# Mutating a minibinder against a bacterial macro domain

The binder covered a patch of a bacterial macro domain-containing protein where strands run between an acidic helix and a largely nonpolar one, with an exposed loop alongside. The binder was a helical protein of 74 residues that reached this surface through its first and fourth helices.

Target sequence: MLERIEVTAGDLLAAPVDAIVNAANERLHHGGGLARAIASAAGPELVRESREIGFVPTGQAVATTAGRLPQRYVLHTPGPLWRGGGEGEPELLADCHRSVVALAAQLGARSLALPAISTGIFGYPVGLAAEVAVPATAEALARHPEVERVRFCLREAEAHQAFARALSAARGQTP

Starting binder: MSLFEKLLYFFARFLKSEEALEEFGKFLAENPIIREEGKEFEEALKKAKTPYERIRVFAKYGARAYEKVREAER

All structures and effects described here are model predictions, plausible but untested by experiment. Every mutation was in the binder, and each mutant was built on and compared with the baseline, the best design up to that point.

## I55A and R56V

In the fourth helix, binder Ile55 lay against target Leu103, Gln106 and Leu107, while Arg56 formed salt bridges with target Glu49 and Glu52. With both mutations, binding was expected to decrease sharply. The model found no reliable placement for this mutant. Lost nonpolar bulk, lost charge pairing or both may have been responsible.

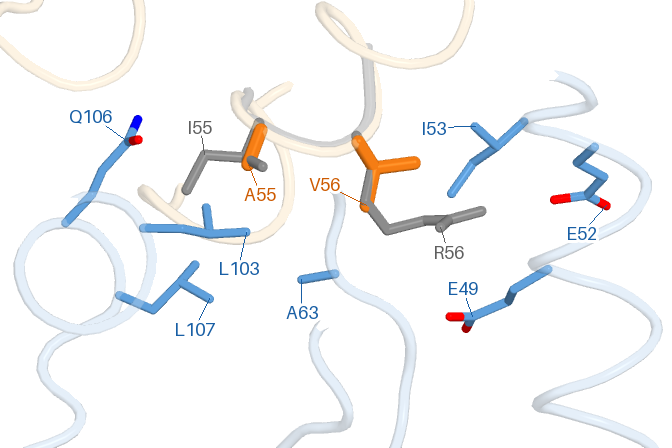
R56V and I55A, with old side chains in gray, new ones in orange and target residues, including Glu49, Glu52 and Leu103, in blue. Dashes in these pictures mark polar contacts in a single prediction; only those that persist from model to model count as bonds in the text.

## L8F and Y66R

Binder Leu8, in the first helix, touched target Pro57, and Tyr66, in the fourth, rested on Phe55 and Pro57 of the same loop. Once these mutations were introduced, the design became a much weaker predicted binder. Its position on the target was uncertain. Arginine may have suited the nonpolar loop poorly, or phenylalanine may have crowded it.

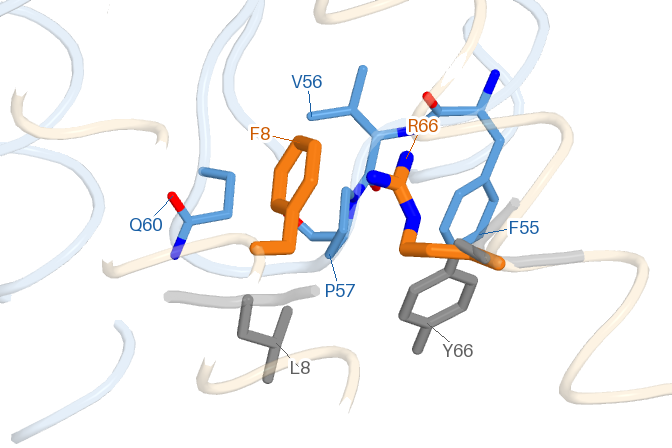
Y66R and L8F, laid onto the earlier design's pose, near target Phe55, Val56, Pro57 and Gln60.

## I55Y

Binder Ile55, beside target Leu103, Gln106 and Leu107, was mutated alone. The mutant was modelled to bind more loosely. Tyrosine kept the leucine contacts, reached target Val62 and hydrogen-bonded to the backbone of target Ala63. However, binder Tyr52 lost its packing on target Ala63, Thr64 and Leu107, suggesting that the new ring displaced its neighbor.

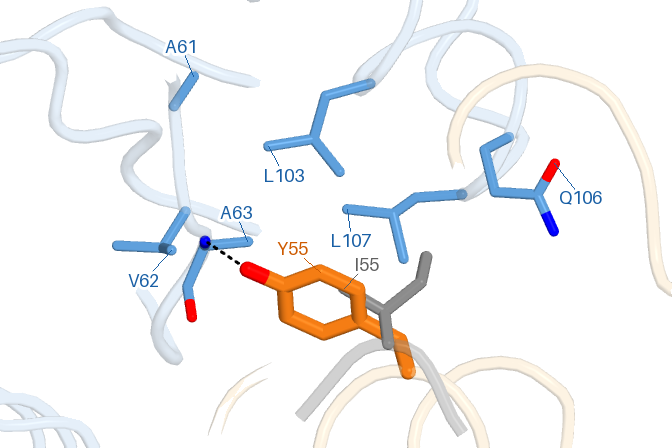
I55Y among target Val62, Ala63, Leu103 and Leu107.

## A12S and R56K

Binder Ala12, in the first helix, only grazed target Gln60. Arg56, besides its salt bridges, hydrogen-bonded to the backbones of target Glu49 and Ala63. The computed effect was unfavorable for binding. No dependable complex emerged, so contacts could not explain the result, although lysine offers fewer hydrogen-bond donors than arginine.

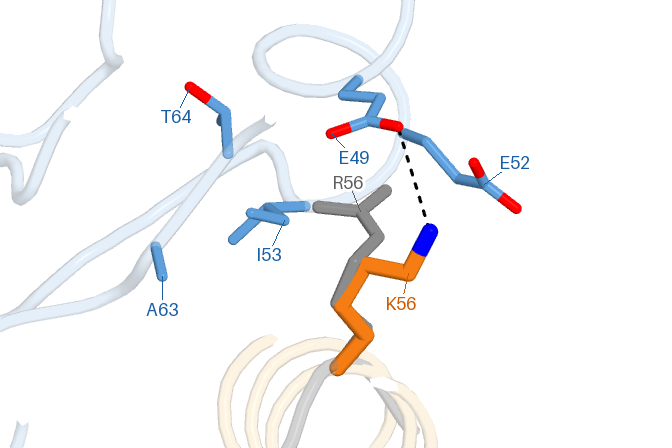
R56K near target Glu49, Glu52, Ile53 and Ala63.

## I55Q

Glutamine replaced binder Ile55, which had leaned on the target helix carrying Leu103 and Leu107. The predicted outcome was a large gain of affinity, and this mutant became the baseline. Gln55 gave up those helix contacts, settled against target Ala63 and hydrogen-bonded to its backbone. Tyrosine had also bonded to that backbone, so the advantage probably lay in reaching the strand with a slender side chain that left Tyr52 of the binder undisturbed.

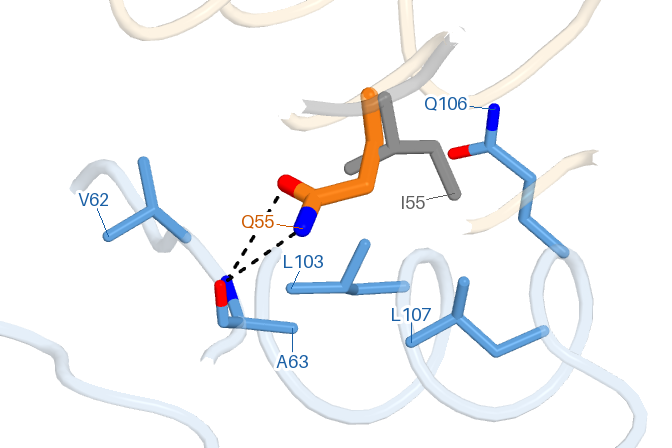
I55Q beside target Val62, Ala63, Leu103 and Leu107.

## F14Q and Q55N

Binder Phe14, in the first helix, touched target Gln106, and Gln55 bonded to the backbone of target Ala63. The computed interface was likely worse than the baseline's. Asn55 kept the bond and touched target Leu103, but Gln14 made only glancing contacts, and binder Arg56 lost its hold on target Ile53 and the Glu49 backbone. Either the missing ring or the shorter amide could have been the cause.

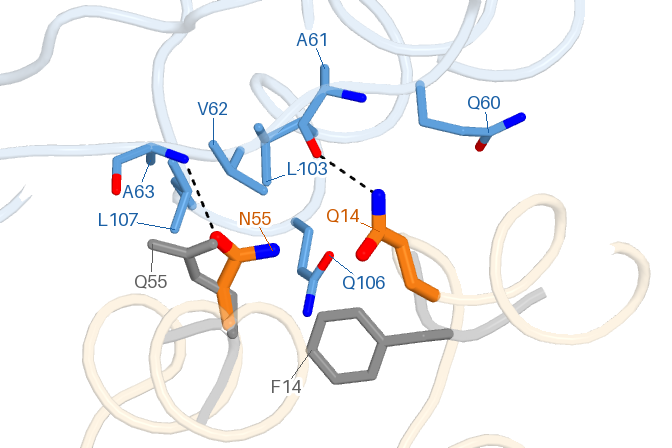
Q55N and F14Q near target Gln60, Ala63, Leu103 and Gln106.

## F11Q and Y52F

Binder Phe11, in the first helix, covered target Pro57 and Gln60. Tyr52, in the fourth, lay on target Ala63, Thr64, Tyr73 and Leu107, hydrogen-bonding to Glu49 and the Thr65 backbone. Binding was expected to stay about level, and the baseline was retained. Gln11 touched the same partners, and Phe52 preserved the ring's packing without the hydrogen bonds, hinting that the hydroxyl was dispensable.

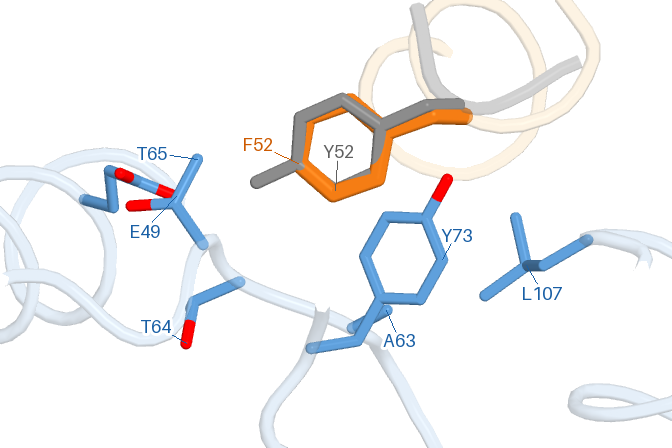
Y52F among target Glu49, Ala63, Thr64, Thr65, Tyr73 and Leu107.

## L15M and Y66E

Binder Leu15, in the first helix, sat against target Ala102 and Leu103, and Tyr66 covered target Phe55 and Pro57. These mutations made a weaker predicted binder. Met15 traded target Ala102 for Ala61, Glu66 no longer reached Pro57, and binder Glu67 lost its salt bridge to target Arg27. A carboxylate plausibly covered the nonpolar loop less well than a ring, though its effect was not isolated.

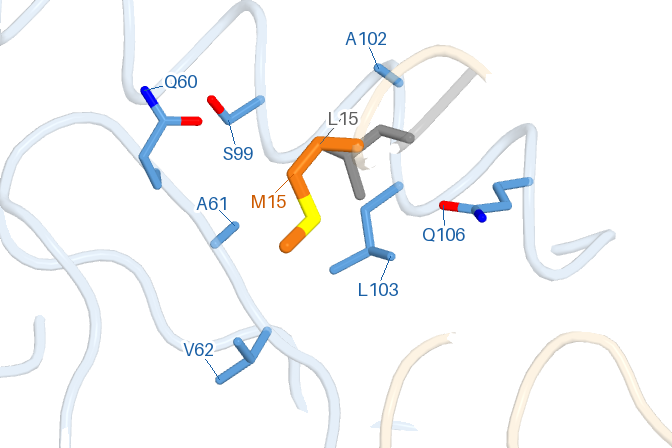
L15M near target Ala61, Ala102 and Leu103.

## G62Y and E67L

In the fourth helix, binder Gly62 had no lasting target contact, while Glu67 paired with target Arg27. The mutant was modelled to bind more tightly and became the baseline. Tyr62 lay on target Pro57 and Gln60, hydrogen-bonding to the latter, and Leu67 rested on target Phe55. Binder Phe11 shifted from target Pro57 to Ser99, and the backbone of binder Phe14 bonded to target Gln106. Fuller coverage of the loop probably outweighed the lost salt bridge, but neither mutation could be credited alone.

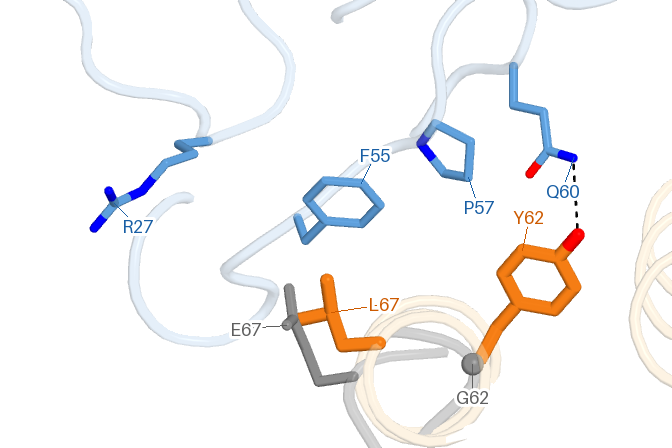
E67L and G62Y near target Arg27, Phe55, Pro57 and Gln60.

## Y52F

Binder Tyr52, still bonded to target Glu49 and the Thr65 backbone, lost its hydroxyl in a single mutation. The computed effect was roughly neutral for binding, so the baseline stayed. Phe52 lay against target Ala63, Thr64, Thr65, Tyr73 and Leu107. The ring appeared sufficient, perhaps because the hydroxyl's bonds only repaid the cost of removing it from water.

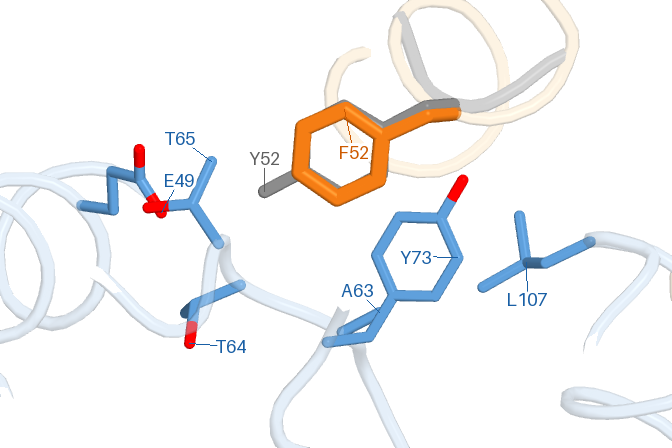
Y52F beside target Glu49, Thr64, Thr65 and Tyr73.

## K6E and R56K

Binder Lys6, in the first helix, had no persistent partner on the target, whereas Arg56 bridged target Glu49 and Glu52 and touched Ile53. The predicted outcome was a loss of affinity. Glu6 also stayed clear of the target, and Lys56 held only Glu49. Binder Tyr62 lost its hydrogen bond to target Gln60, and the first helix lost contact with target Ser99 and Ala102, suggesting a wider loosening.

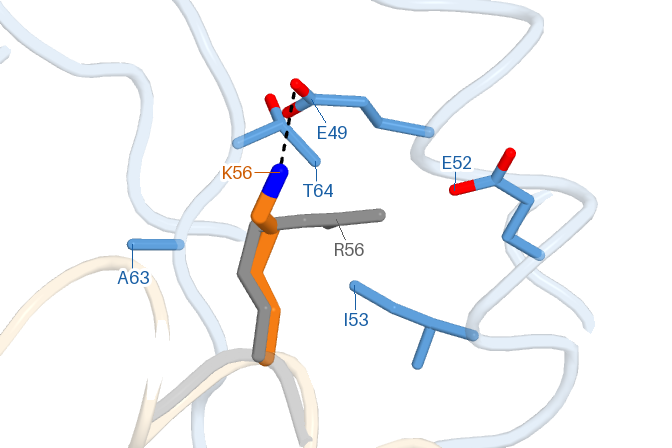
R56K facing target Glu49, Glu52 and Ile53.

## R56K

Binder Arg56, spanning target Glu49 and Glu52, became lysine with no accompanying mutation. The computed interface was likely far worse than the baseline's. Lysine again paired only with Glu49, and the same distant contacts disappeared. Positive charge alone seemed insufficient, probably because arginine's broad guanidinium group could engage both carboxylates. The contacts did not clearly explain why the loss had been milder with K6E present.

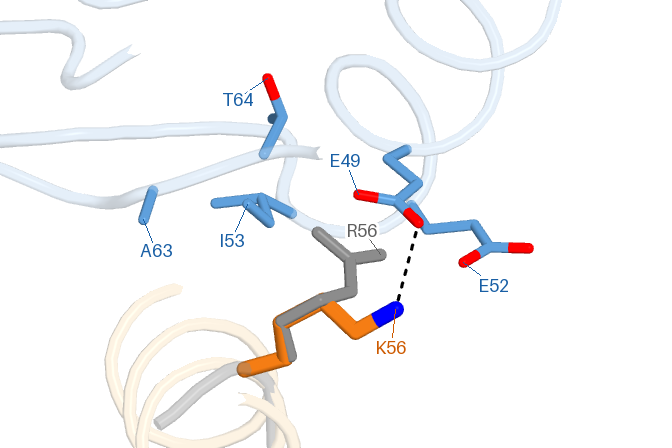
R56K with target Glu49, Glu52, Ile53, Ala63 and Thr64.

## Y52R

Arginine replaced binder Tyr52, whose ring lay across the target's strands and whose hydroxyl reached target Glu49. Binding was expected to decrease. Arg52 formed a salt bridge with Glu49 and touched target Thr64 and Tyr73, but left Ala63 and Leu107. Binder Gln55 also lost its bond to the target backbone. The new charge pair apparently could not make up for the ring's fit.

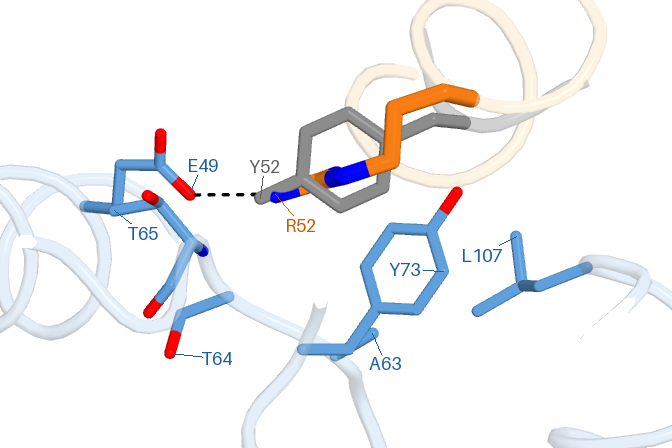
Y52R near target Glu49, Ala63, Thr64, Tyr73 and Leu107.

## E22P and Y52F

Binder Glu22, in the second helix, made no stable contact with the target, and Tyr52 occupied its site by target Thr64 and Tyr73. With both mutations the design became a tighter predicted binder and the new baseline. Phe52 rested on target Ala63, Thr64, Thr65 and Tyr73, while Pro22 remained off the interface. Y52F alone had been neutral, which pointed to the proline or the combination. Contacts did not explain the gain, though proline may have stiffened the binder locally.

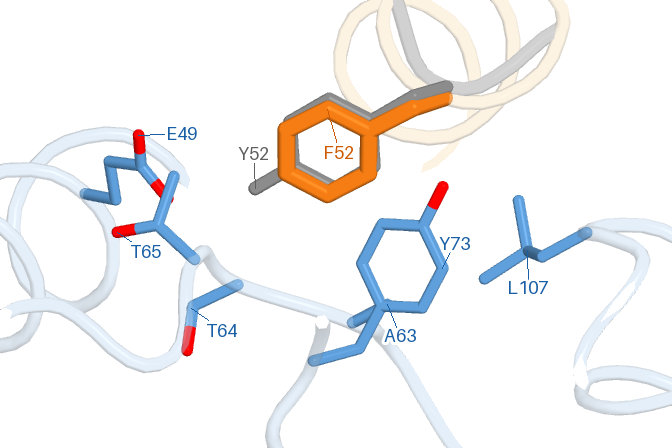
Y52F against target Ala63, Thr64, Thr65 and Tyr73.

## F52V and K60R

Binder Phe52 covered target Ala63, Thr64, Thr65 and Tyr73, while Lys60, also in the fourth helix, brushed target Glu52 and Ile53. The mutant was modelled to bind more loosely. Val52 reached only target Tyr73 and Leu107, Arg60 remained marginal, and binder Arg56 lost its salt bridge to target Glu52. Valine may have been too small to span the strand, although K60R could have contributed.

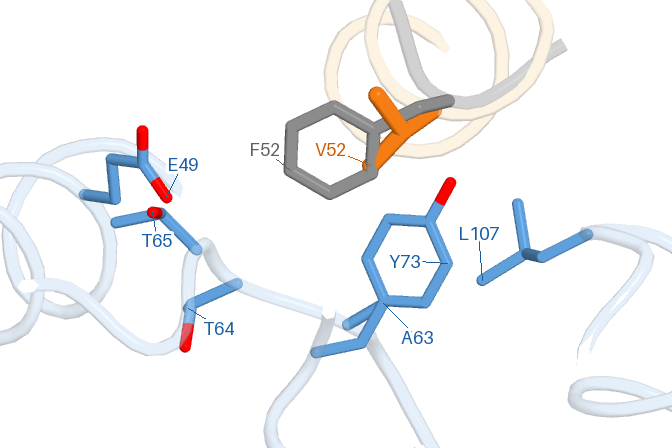
F52V among target Ala63, Thr64, Thr65, Tyr73 and Leu107.

## F52R and L67R

Binder Phe52 lay on the target's strands, and Leu67 on target Phe55. The computed effect was strongly unfavorable for binding. Arg52 paired with target Glu49, but binder Gln55 again lost its backbone hydrogen bond, and Arg67 found no steady partner. Nonpolar packing was lost at both ends of the fourth helix's contact face, and repulsion between Arg67 and target Arg27 may have added to the cost.

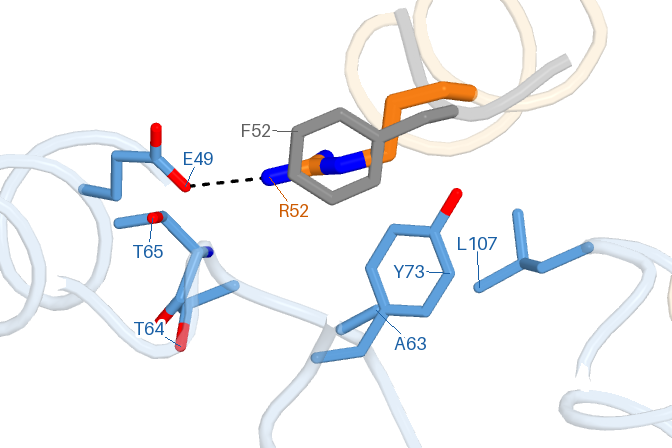
F52R near target Glu49, Ala63, Tyr73 and Leu107.

## L15Y and R56H

Binder Leu15 touched target Ser99, Ala102 and Leu103, and Arg56 paired with target Glu49 and Glu52. The predicted outcome was reduced affinity. Tyr15 left Ser99 but bonded to the backbone of target Ala61, while His56 hydrogen-bonded to Glu52 and formed neither salt bridge. A short, mostly neutral histidine was probably a poor match for the acidic pair, though tyrosine's share was unresolved.

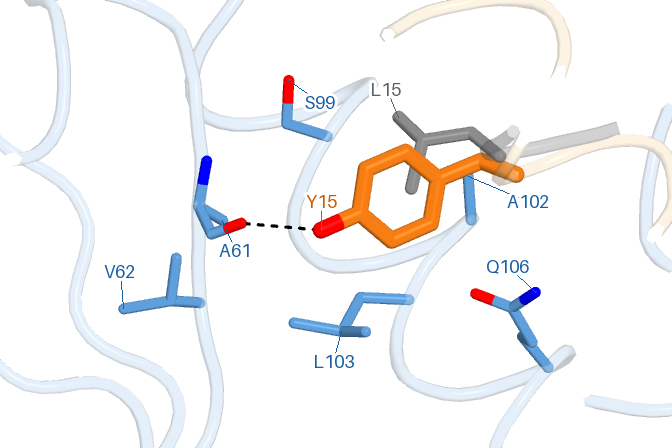
L15Y beside target Ala61, Ser99, Ala102 and Leu103.

## F52S and Q55W

Binder Phe52 covered the target strand from Ala63 to Thr65, and Gln55 bonded to that strand's backbone while touching target Leu103. The computed interface was likely much worse than the baseline's. The model could not place this mutant with confidence. Serine may have left the ring's site empty, and tryptophan may have overcrowded the space next to it.

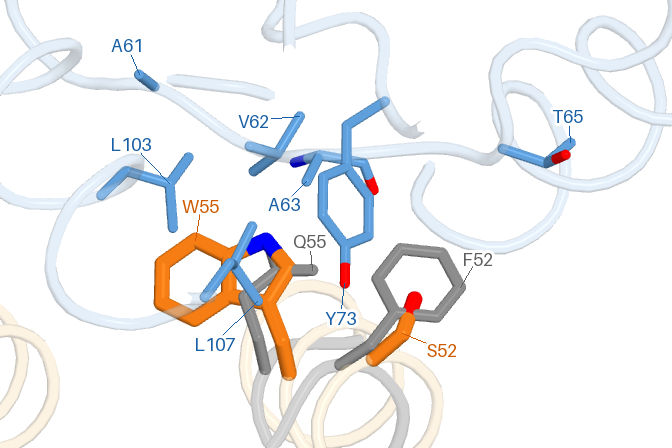
Q55W and F52S near target Ala63, Thr65, Tyr73 and Leu103.

## What the predictions favor

The best design came from the E22P and Y52F mutant and also carried I55Q, G62Y and E67L. It was predicted to bind far better than the starting design, with a confidently modelled interface.

Final binder: MSLFEKLLYFFARFLKSEEALPEFGKFLAENPIIREEGKEFEEALKKAKTPFERQRVFAKYYARAYLKVREAER

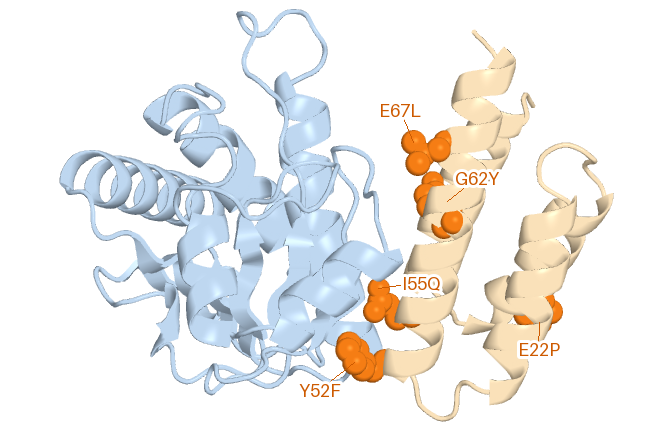
The whole final complex, with the target in pale blue, the binder in pale orange and side chains that differ from the start as orange spheres.

The predictions favored a fourth helix with an aromatic ring at binder position 52 over the target's strands, a slender glutamine at 55 bonding to the backbone of target Ala63, and arginine at 56 spanning target Glu49 and Glu52. They also favored covering the target loop at Phe55, Pro57 and Gln60 with binder Tyr62, Tyr66 and Leu67. In the first helix, binder Phe11, Phe14 and Leu15 supplied packing around target Ser99, Ala102, Leu103 and Gln106, although none was tested alone.

Single mutations argued against arginine at binder position 52, tyrosine at 55 and lysine at 56. Paired mutations suggested, less firmly, avoiding small side chains at 52, tryptophan at 55 and new charges at 66 or 67.